# A minibinder on the strands and helix of a TonB domain

The binder covers a surface made of several beta strands and a neighbouring helix, where nonpolar side chains lie among arginines and lysines. This surface belongs to a TonB C-terminal domain-containing protein from Bacteroidaceae. The 63-residue minibinder meets it with an N-terminal loop, two helices and a C-terminal loop.

Target sequence: MPEFPGGMPALMEFIRKNLRHDKAEKKERVIIQIVVDKKGNATNPVVLRSTNPALDEEALRIVSLMPKWKPGRQAGKNRNVKFVFPVAFEPSVRNTN

Starting binder: MNEKDIILITAREAKEMLRAGEEAAKKSRKLARYFATVKAEMLEIMEENRKNPAFAFKDDNEQ

Modelled complex:
């Protein structure tokens, strides 16, 4: 299984810290597909589903900021691995509550 | 490469990721709030995967 540097906690913190919510008028989400390639790059981002297309670009921007992952391995080889995850937006309330 | 060279994580691996997120959420109020929203969406992805095998995860019976 490919691994974001620092694992799942670091991935969640990365998204939480970098995601901008100012265009979200209500709870929204974008479901993103990426390929973590044999070198660990998060590549081929695709929006699979979206409640609001105005948020798609922000979700894709987050992928572009990702550091290299640890590549997935199978049978002693690095593999290209498809990874699907949600990017969740909360309505903006004008501060960091 | 083409789609044949791209593999999927297993459903078991996806559940392990969700569990790791729950553990992280216990350590941070800000992560807990974010995870509560993410958890609902992950469950929707798992349900979609039941309807469309290989949408996001492969069956545990596969490699």
């Amino acid at each position: 299984m490919p691994e974001f540097p620092g694992g799942m906690p670091a991935l969640m913190e990365f998204i939480r810290k970098n995601l901008r919510h100012d265009k979200a008028e209500k709870k929204e989400r974008v479901i993103i597909q990426i390929v973590v390639d044999k070198k660990g790059n998060a590549t081929n981002p695709v929006v699979l589903r979206s409640t609001n297309p105005a948020l798609d670009e922000e979700a894709l921007r987050i992928v572009s900021l990702m550091p290299k992952w640890k590549p997935g391995r199978q049978a002693g080889k690095n593999r290209n691995v498809k990874f699907v995850f949600p990017v969740a937006f909360e309505p903006s309330v004008r501060n960091t509550n | 490469m083409n789609e044949k060279d791209i593999i999927l994580i297993t459903a078991r691996e996806a559940k392990e990721m969700l569990r790791a997120g729950e553990e992280a959420a216990k350590k941070s109020r800000k992560l807990a709030r974010y995870f509560a929203t993410v958890k609902a969406e992950m469950l929707e992805i798992m349900e979609e995967n039941r309807k469309n095998p290989a949408f996001a995860f492969k069956d545990d019976n596969e490699q």

All structures and binding effects here are inferred by computation, not observed in experiments. Each variant edits the parent, meaning the best binder design so far.

## The helices and the C-terminal loop

Q: How do Ala24Ile and Leu31Ala together alter the way the binder recognises the target?

A: Predicted recognition worsens. In the parent, Ala24 in helix 1 rests on target Pro9, and Leu31 in helix 2 lies against target Met12 and Glu13. The variant cannot be placed reliably. Crowding at one site or lost nonpolar contact at the other could be responsible.

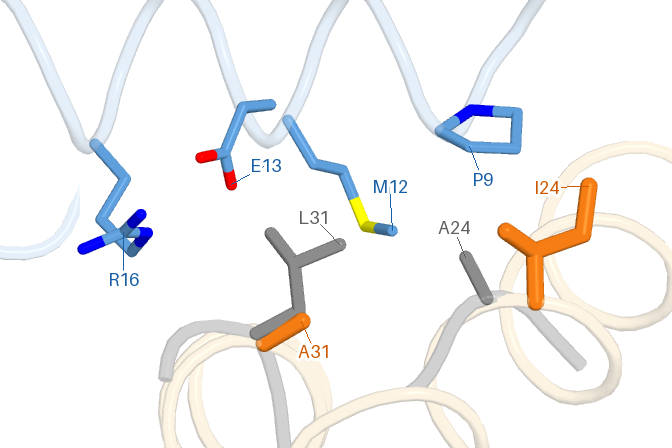
Ala24Ile and Leu31Ala, with old side chains gray, new ones orange, and target Pro9, Met12, Glu13 and Arg16 blue. The close-ups each come from a single predicted structure, whose polar contacts are dashed; the text goes by what most predictions agree on, which may be fewer bonds.

Q: Does the variant with Lys30Ser and Glu41Lys bind more tightly than the parent?

A: No, it is predicted to bind far less tightly. In the parent's helix 2, Lys30 sits beside target Arg16, and Glu41 forms a salt bridge with target Arg29. Lys41 might repel that arginine, but the variant's position is uncertain and neither edit is isolated.

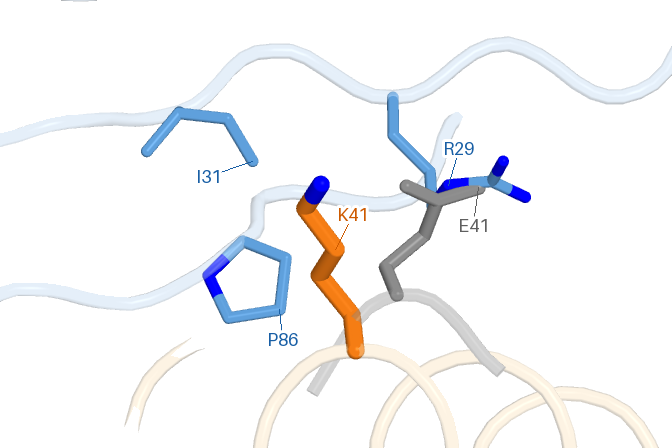
Glu41Lys with target Arg29, Ile31 and Pro86.

Q: Explain what Ala54His does to binding.

A: It enhances predicted binding and is carried forward. In the C-terminal loop, Ala54 makes a backbone hydrogen bond to target Lys82, whereas His54 has no consistent partner in this model. Binder Tyr34 gains contact with target Arg16, but the local contacts do not explain the improvement.

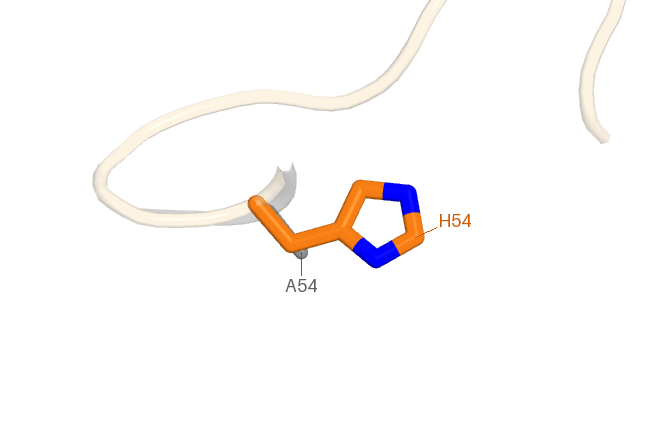
Ala54His, with no target residue near enough to draw.

Q: How does Glu41Gly alter recognition of the target?

A: Modelled recognition improves, and Gly41 joins His54 in the parent. The salt bridge to target Arg29 disappears, leaving glycine just brushing target Arg29, Ile31 and Pro86. Binder Glu44 now pairs with target Arg49 and binder Met42 reaches target Met8, although binder Tyr34 leaves target Ile15. Removing the side chain may let helix 2 settle more favorably.

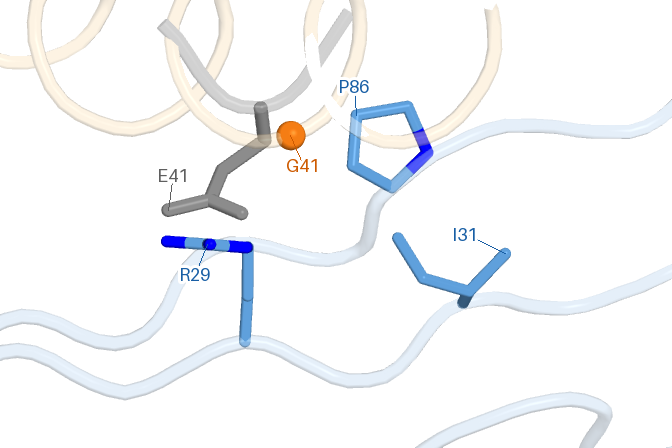
Glu41Gly with target Arg29, Ile31 and Pro86.

Q: Does the Lys30Asp variant bind more tightly than the parent?

A: No, about as tightly in the prediction, so Lys30 stays. Aspartate removes a positive charge beside target Arg16 but scarcely reaches that residue, while binder Glu48 gains packing against target Arg49. Relief from repulsion may be offset by lost contact.

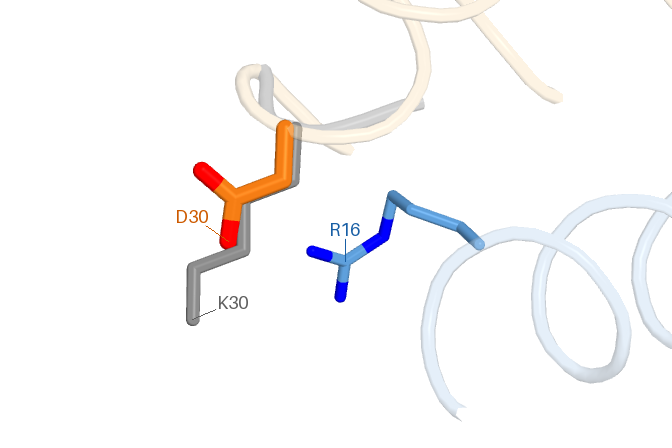
Lys30Asp with target Arg16.

Q: Explain what Glu13Met and Phe55Ile together do to binding.

A: They greatly impair predicted binding. In helix 1, Glu13 touches target Met1 and hydrogen bonds to its backbone; methionine lies against target Phe83 instead. In the C-terminal loop, Phe55 covers target Leu48, while the smaller isoleucine finds no lasting partner. Other contacts shift too, with binder Met17 and Met42 leaving target Met1 and Met8, respectively. Either edit could drive the loss.

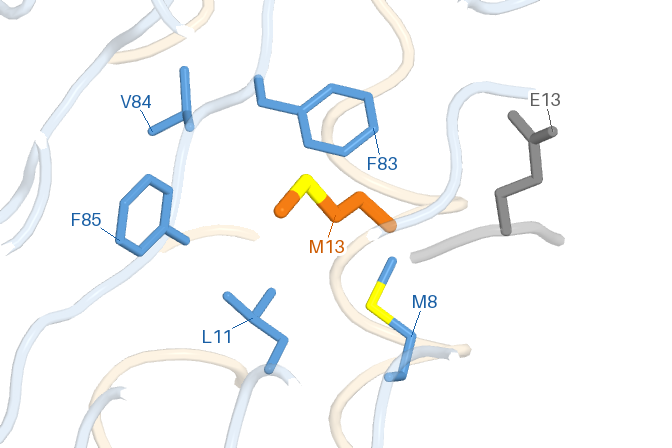
Glu13Met, with the old binder laid onto the new pose, near target Met8, Leu11 and Phe83.

## Both loops and helix 1

Q: How do Leu8Met and Phe55Trp together alter recognition?

A: Recognition is predicted to worsen. Met8 in the binder's N-terminal loop still meets target Lys82, and Trp55 still meets target Leu48. Contacts even appear elsewhere, including a backbone hydrogen bond from binder Asp5 to target Asn80, so the contacts leave the decline unexplained.

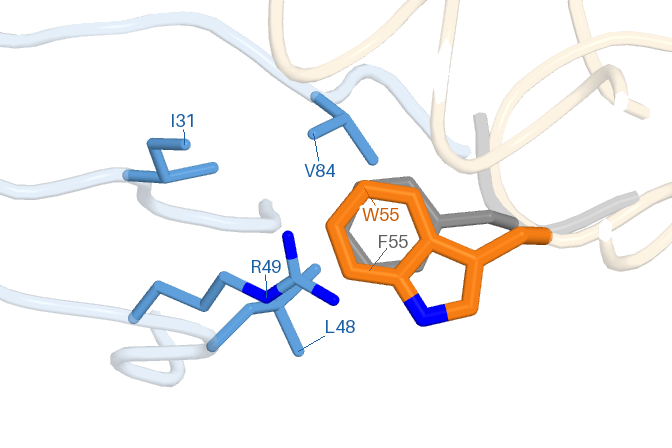
Phe55Trp with target Ile31, Leu48, Arg49 and Val84.

Q: Does the Leu8Pro variant bind more tightly than the parent?

A: No, it is expected to bind less tightly. Leucine lies along target Lys82, whereas proline only grazes target Val81 and Lys82. Proline also restricts the backbone, which may be awkward next to binder Ile7, a residue that pairs like a strand with target Asn80 and Lys82.

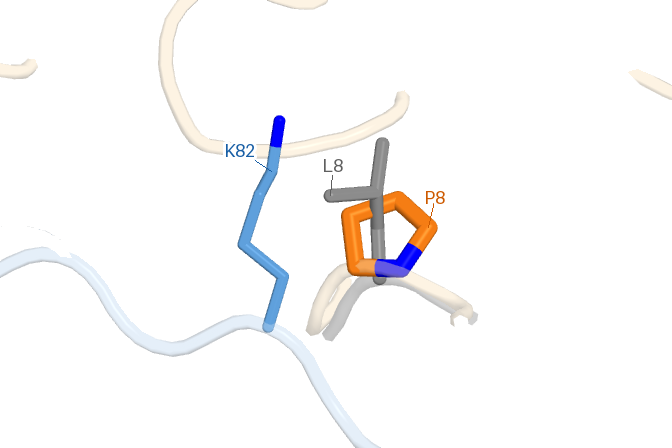
Leu8Pro with target Lys82.

Q: Explain what Met17Arg does to binding.

A: It leaves computed binding about the same and is not kept. This helix 1 position retains contact with target Phe83 and exchanges packing against target Met1 for a hydrogen bond to the backbone of target Pro2. Arginine's long stem may stand in for methionine.

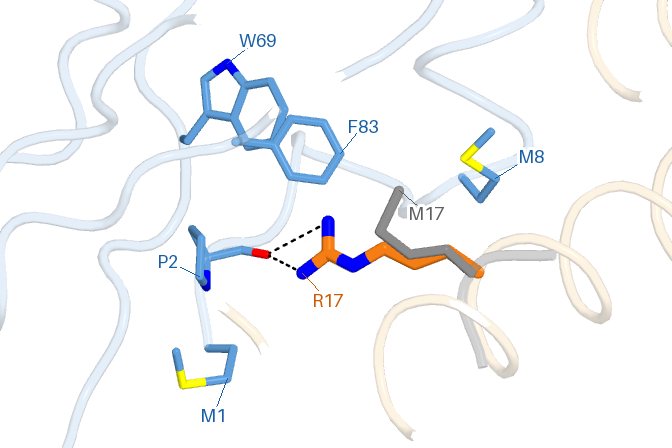
Met17Arg with target Met1, Pro2 and Phe83.

Q: How does Ala56Gly alter recognition?

A: Predicted recognition is essentially unchanged, and Ala56 stays. Without its methyl group, this loop residue hardly reaches target Val84, suggesting that the small contact contributes little in this parent.

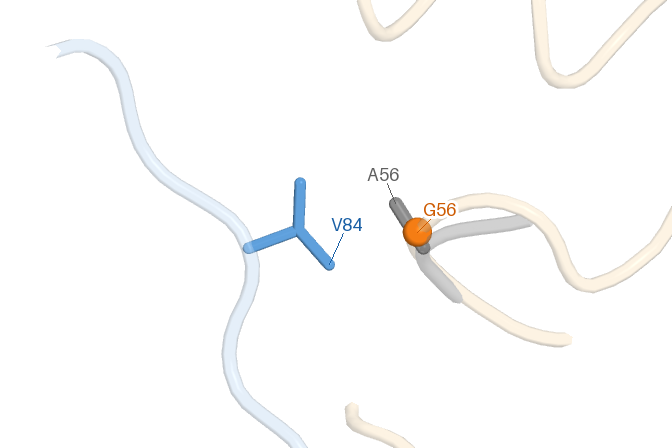
Ala56Gly with target Val84.

Q: Does the Leu8Gln variant bind more tightly than the parent?

A: No, less tightly according to the prediction. Both side chains lie against target Lys82, so the partner is the same. Branched, nonpolar leucine may suit the lysine's hydrocarbon stem better than polar glutamine does.

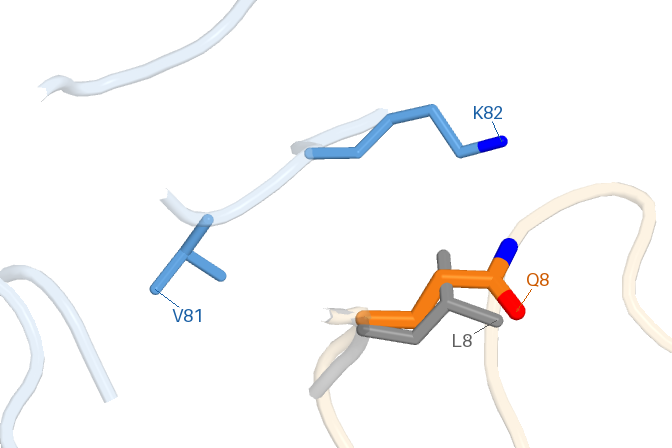
Leu8Gln with target Val81 and Lys82.

## The helical face

Q: Explain what Ala14Phe and Glu44Ala together do to binding.

A: They enhance predicted binding, and both enter the parent. In helix 1, Ala14 has no regular partner, while phenylalanine lightly touches target Val84. In helix 2, Ala44 gives up glutamate's salt bridges to target Arg29 and Arg49 and only skims Arg29. Binder Phe55 gains contact with target Arg49. New packing may outweigh the lost charge pairs, though neither edit can be credited alone.

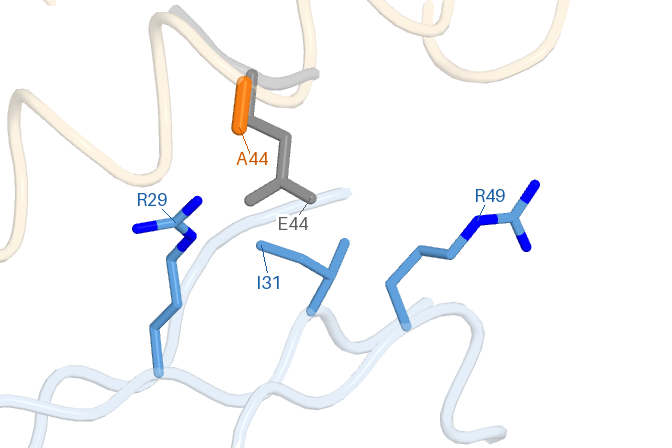
Glu44Ala with target Arg29, Ile31 and Arg49.

Q: How does Tyr34Gln alter recognition?

A: Modelled recognition stays about level, and Tyr34 remains. From helix 2, tyrosine spans target Met12, Arg16, Ala88 and Glu90 and hydrogen bonds to the Ala88 backbone. Glutamine contacts just target Met12 and bonds to its backbone, which may compensate for the smaller footprint.

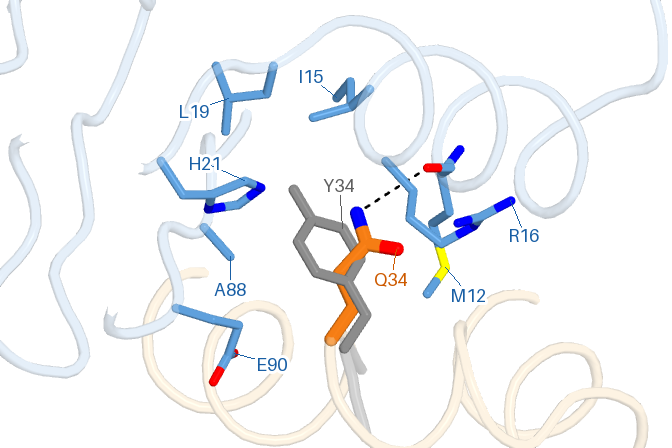
Tyr34Gln with target Met12, Arg16, Ala88 and Glu90.

Q: Does the Glu13Trp variant bind more tightly than the parent?

A: No, its predicted binding is about as tight, so the edit is dropped. Tryptophan meets target Met1 as glutamate does. Binder Met17 loses that same partner, while binder Ile9 gains target Phe83. Position 13 apparently does not need a negative charge.

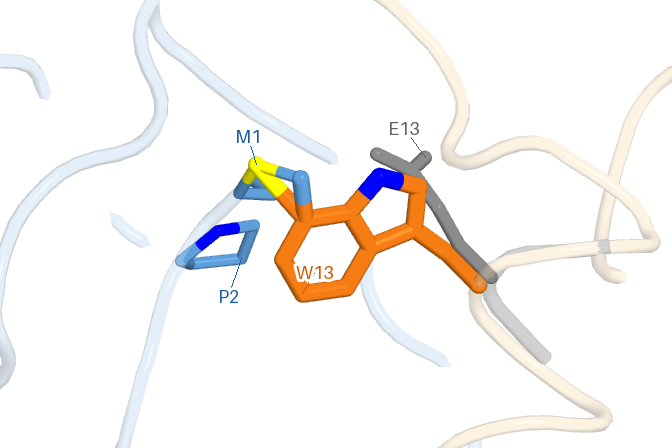
Glu13Trp with target Met1 and Pro2.

Q: Explain what Ile45Gln does to binding.

A: It severely impairs predicted binding. Ile45 in helix 2 sits on a nonpolar patch formed by target Ile31, Val84 and Phe85. Glutamine keeps the first two and hydrogen bonds to the Val84 backbone, but loses Phe85. Although the N-terminal loop gains contacts, binder Phe55 and Ala56 leave target Ile31 and Val84, and binder His54 loses the backbone hydrogen bond it makes to target Lys82 in this parent. A polar amide probably fits this patch poorly and unsettles the C-terminal loop.

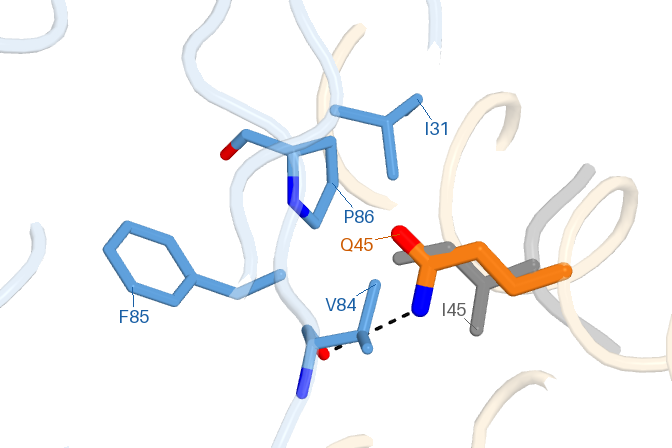
Ile45Gln with target Ile31, Val84, Phe85 and Pro86.

## Along the target's strands

Q: How does Ile9Glu alter recognition?

A: Predicted recognition worsens sharply. Ile9, in the N-terminal loop, makes only glancing contact with target Met1, Pro2, Val81 and Lys82, yet the variant has no dependable bound position. The cause is uncertain, but a charge may be costly in these largely nonpolar surroundings.

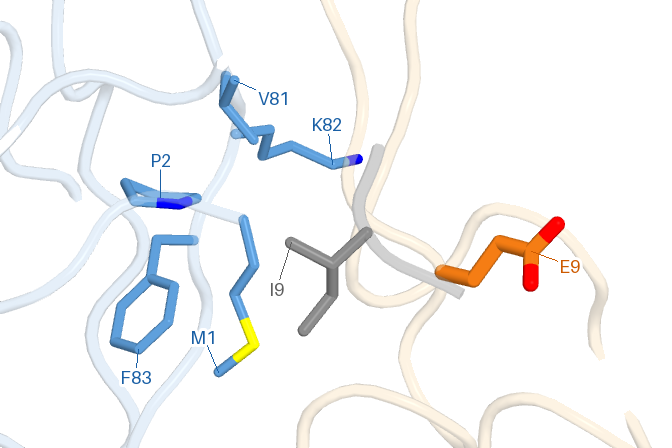
Ile9Glu, laid onto the earlier design's pose, with target Met1, Pro2, Val81, Lys82 and Phe83.

Q: Does the variant with Leu8Gln and Gly41Asp bind more tightly than the parent?

A: No, it is computed to bind less tightly. Asp41 restores a salt bridge with target Arg29 and packing against target Pro86, and Gln8 still touches target Lys82. Binder His54 loses its bond to that lysine, while the N-terminal loop adds contacts. Leu8Gln alone is unfavorable in an earlier parent, so aspartate cannot be singled out, but its salt bridge does not rescue the pair.

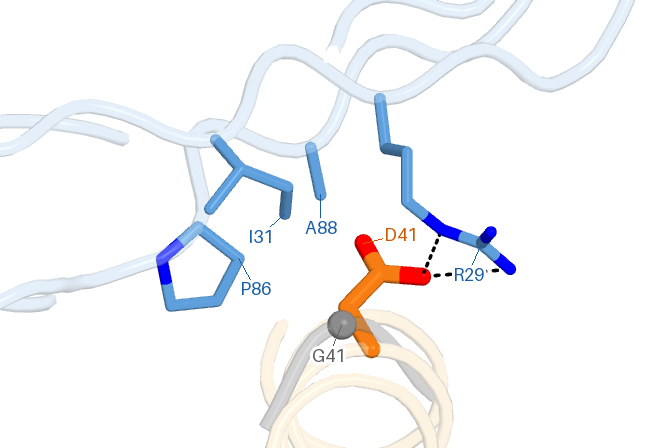
Gly41Asp with target Arg29, Ile31, Pro86 and Ala88.

Q: Explain what Ile6Val and Ala56Gly together do to binding.

A: They impair modelled binding. In the N-terminal loop, Val6 keeps isoleucine's partners, target Val35, Asn80 and Lys82. Gly56 nearly loses target Val84, and binder His54 no longer bonds to target Lys82, though binder Ile9 and Glu13 gain contacts. A looser C-terminal loop is one possible cause.

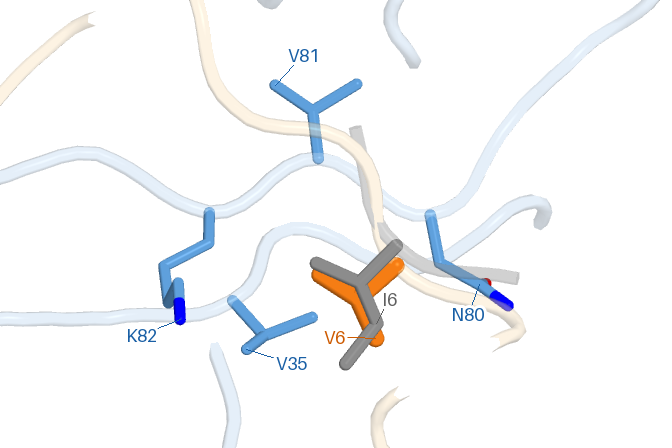
Ile6Val with target Val35, Asn80, Val81 and Lys82.

Q: How does Ile6Val alone alter recognition?

A: Predicted recognition is about unchanged, and Ile6 stays. The shorter valine keeps target Asn80 and Lys82 and trades target Val35 for Val81. The preceding decline therefore seems to come from combining two small losses, or from Ala56 mattering more in this parent than in the earlier one.

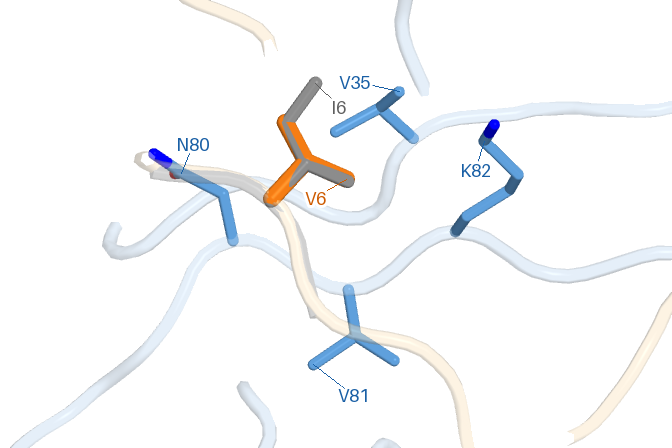
Ile6Val with target Val35, Asn80, Val81 and Lys82.

## The whole interface

The best design carries Ala14Phe, Glu41Gly, Glu44Ala and Ala54His, and is predicted to bind far better than the starting binder, with a confidently modelled interface.

Final binder: MNEKDIILITAREFKEMLRAGEEAAKKSRKLARYFATVKAGMLAIMEENRKNPHFAFKDDNEQ

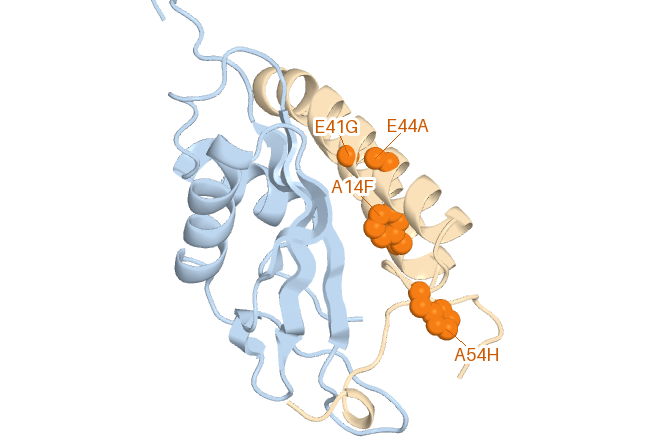
The final complex, with the target pale blue, the binder pale orange and side chains that differ from the start as orange spheres.

The predictions favor nonpolar side chains against the target's strands. The clearest cases are binder Ile45 on target Ile31, Val84 and Phe85, binder Ile9 near target Val81, and binder Leu8 along target Lys82. Beside them, binder Ile7 supplies backbone pairing, though no variant tests it. Keeping binder Phe55 on target Leu48, and binder Ala24 and Leu31 on the target helix, also looks favorable, but that evidence comes only from paired edits.

Salt bridges to the target's arginines are not automatically rewarded. The predictions prefer glycine to glutamate at binder position 41, and alanine at 44 when accompanied by phenylalanine at 14. They also prefer histidine at 54, for unclear reasons. Binder positions 6, 13, 17, 30, 34 and 56 each tolerate the single edit tried there.

The predictions argue against glutamine at binder position 45, glutamate at 9, glutamine or proline at 8, and shortening positions 6 and 56 together. More tentatively, they also disfavor a positive charge facing target Arg29.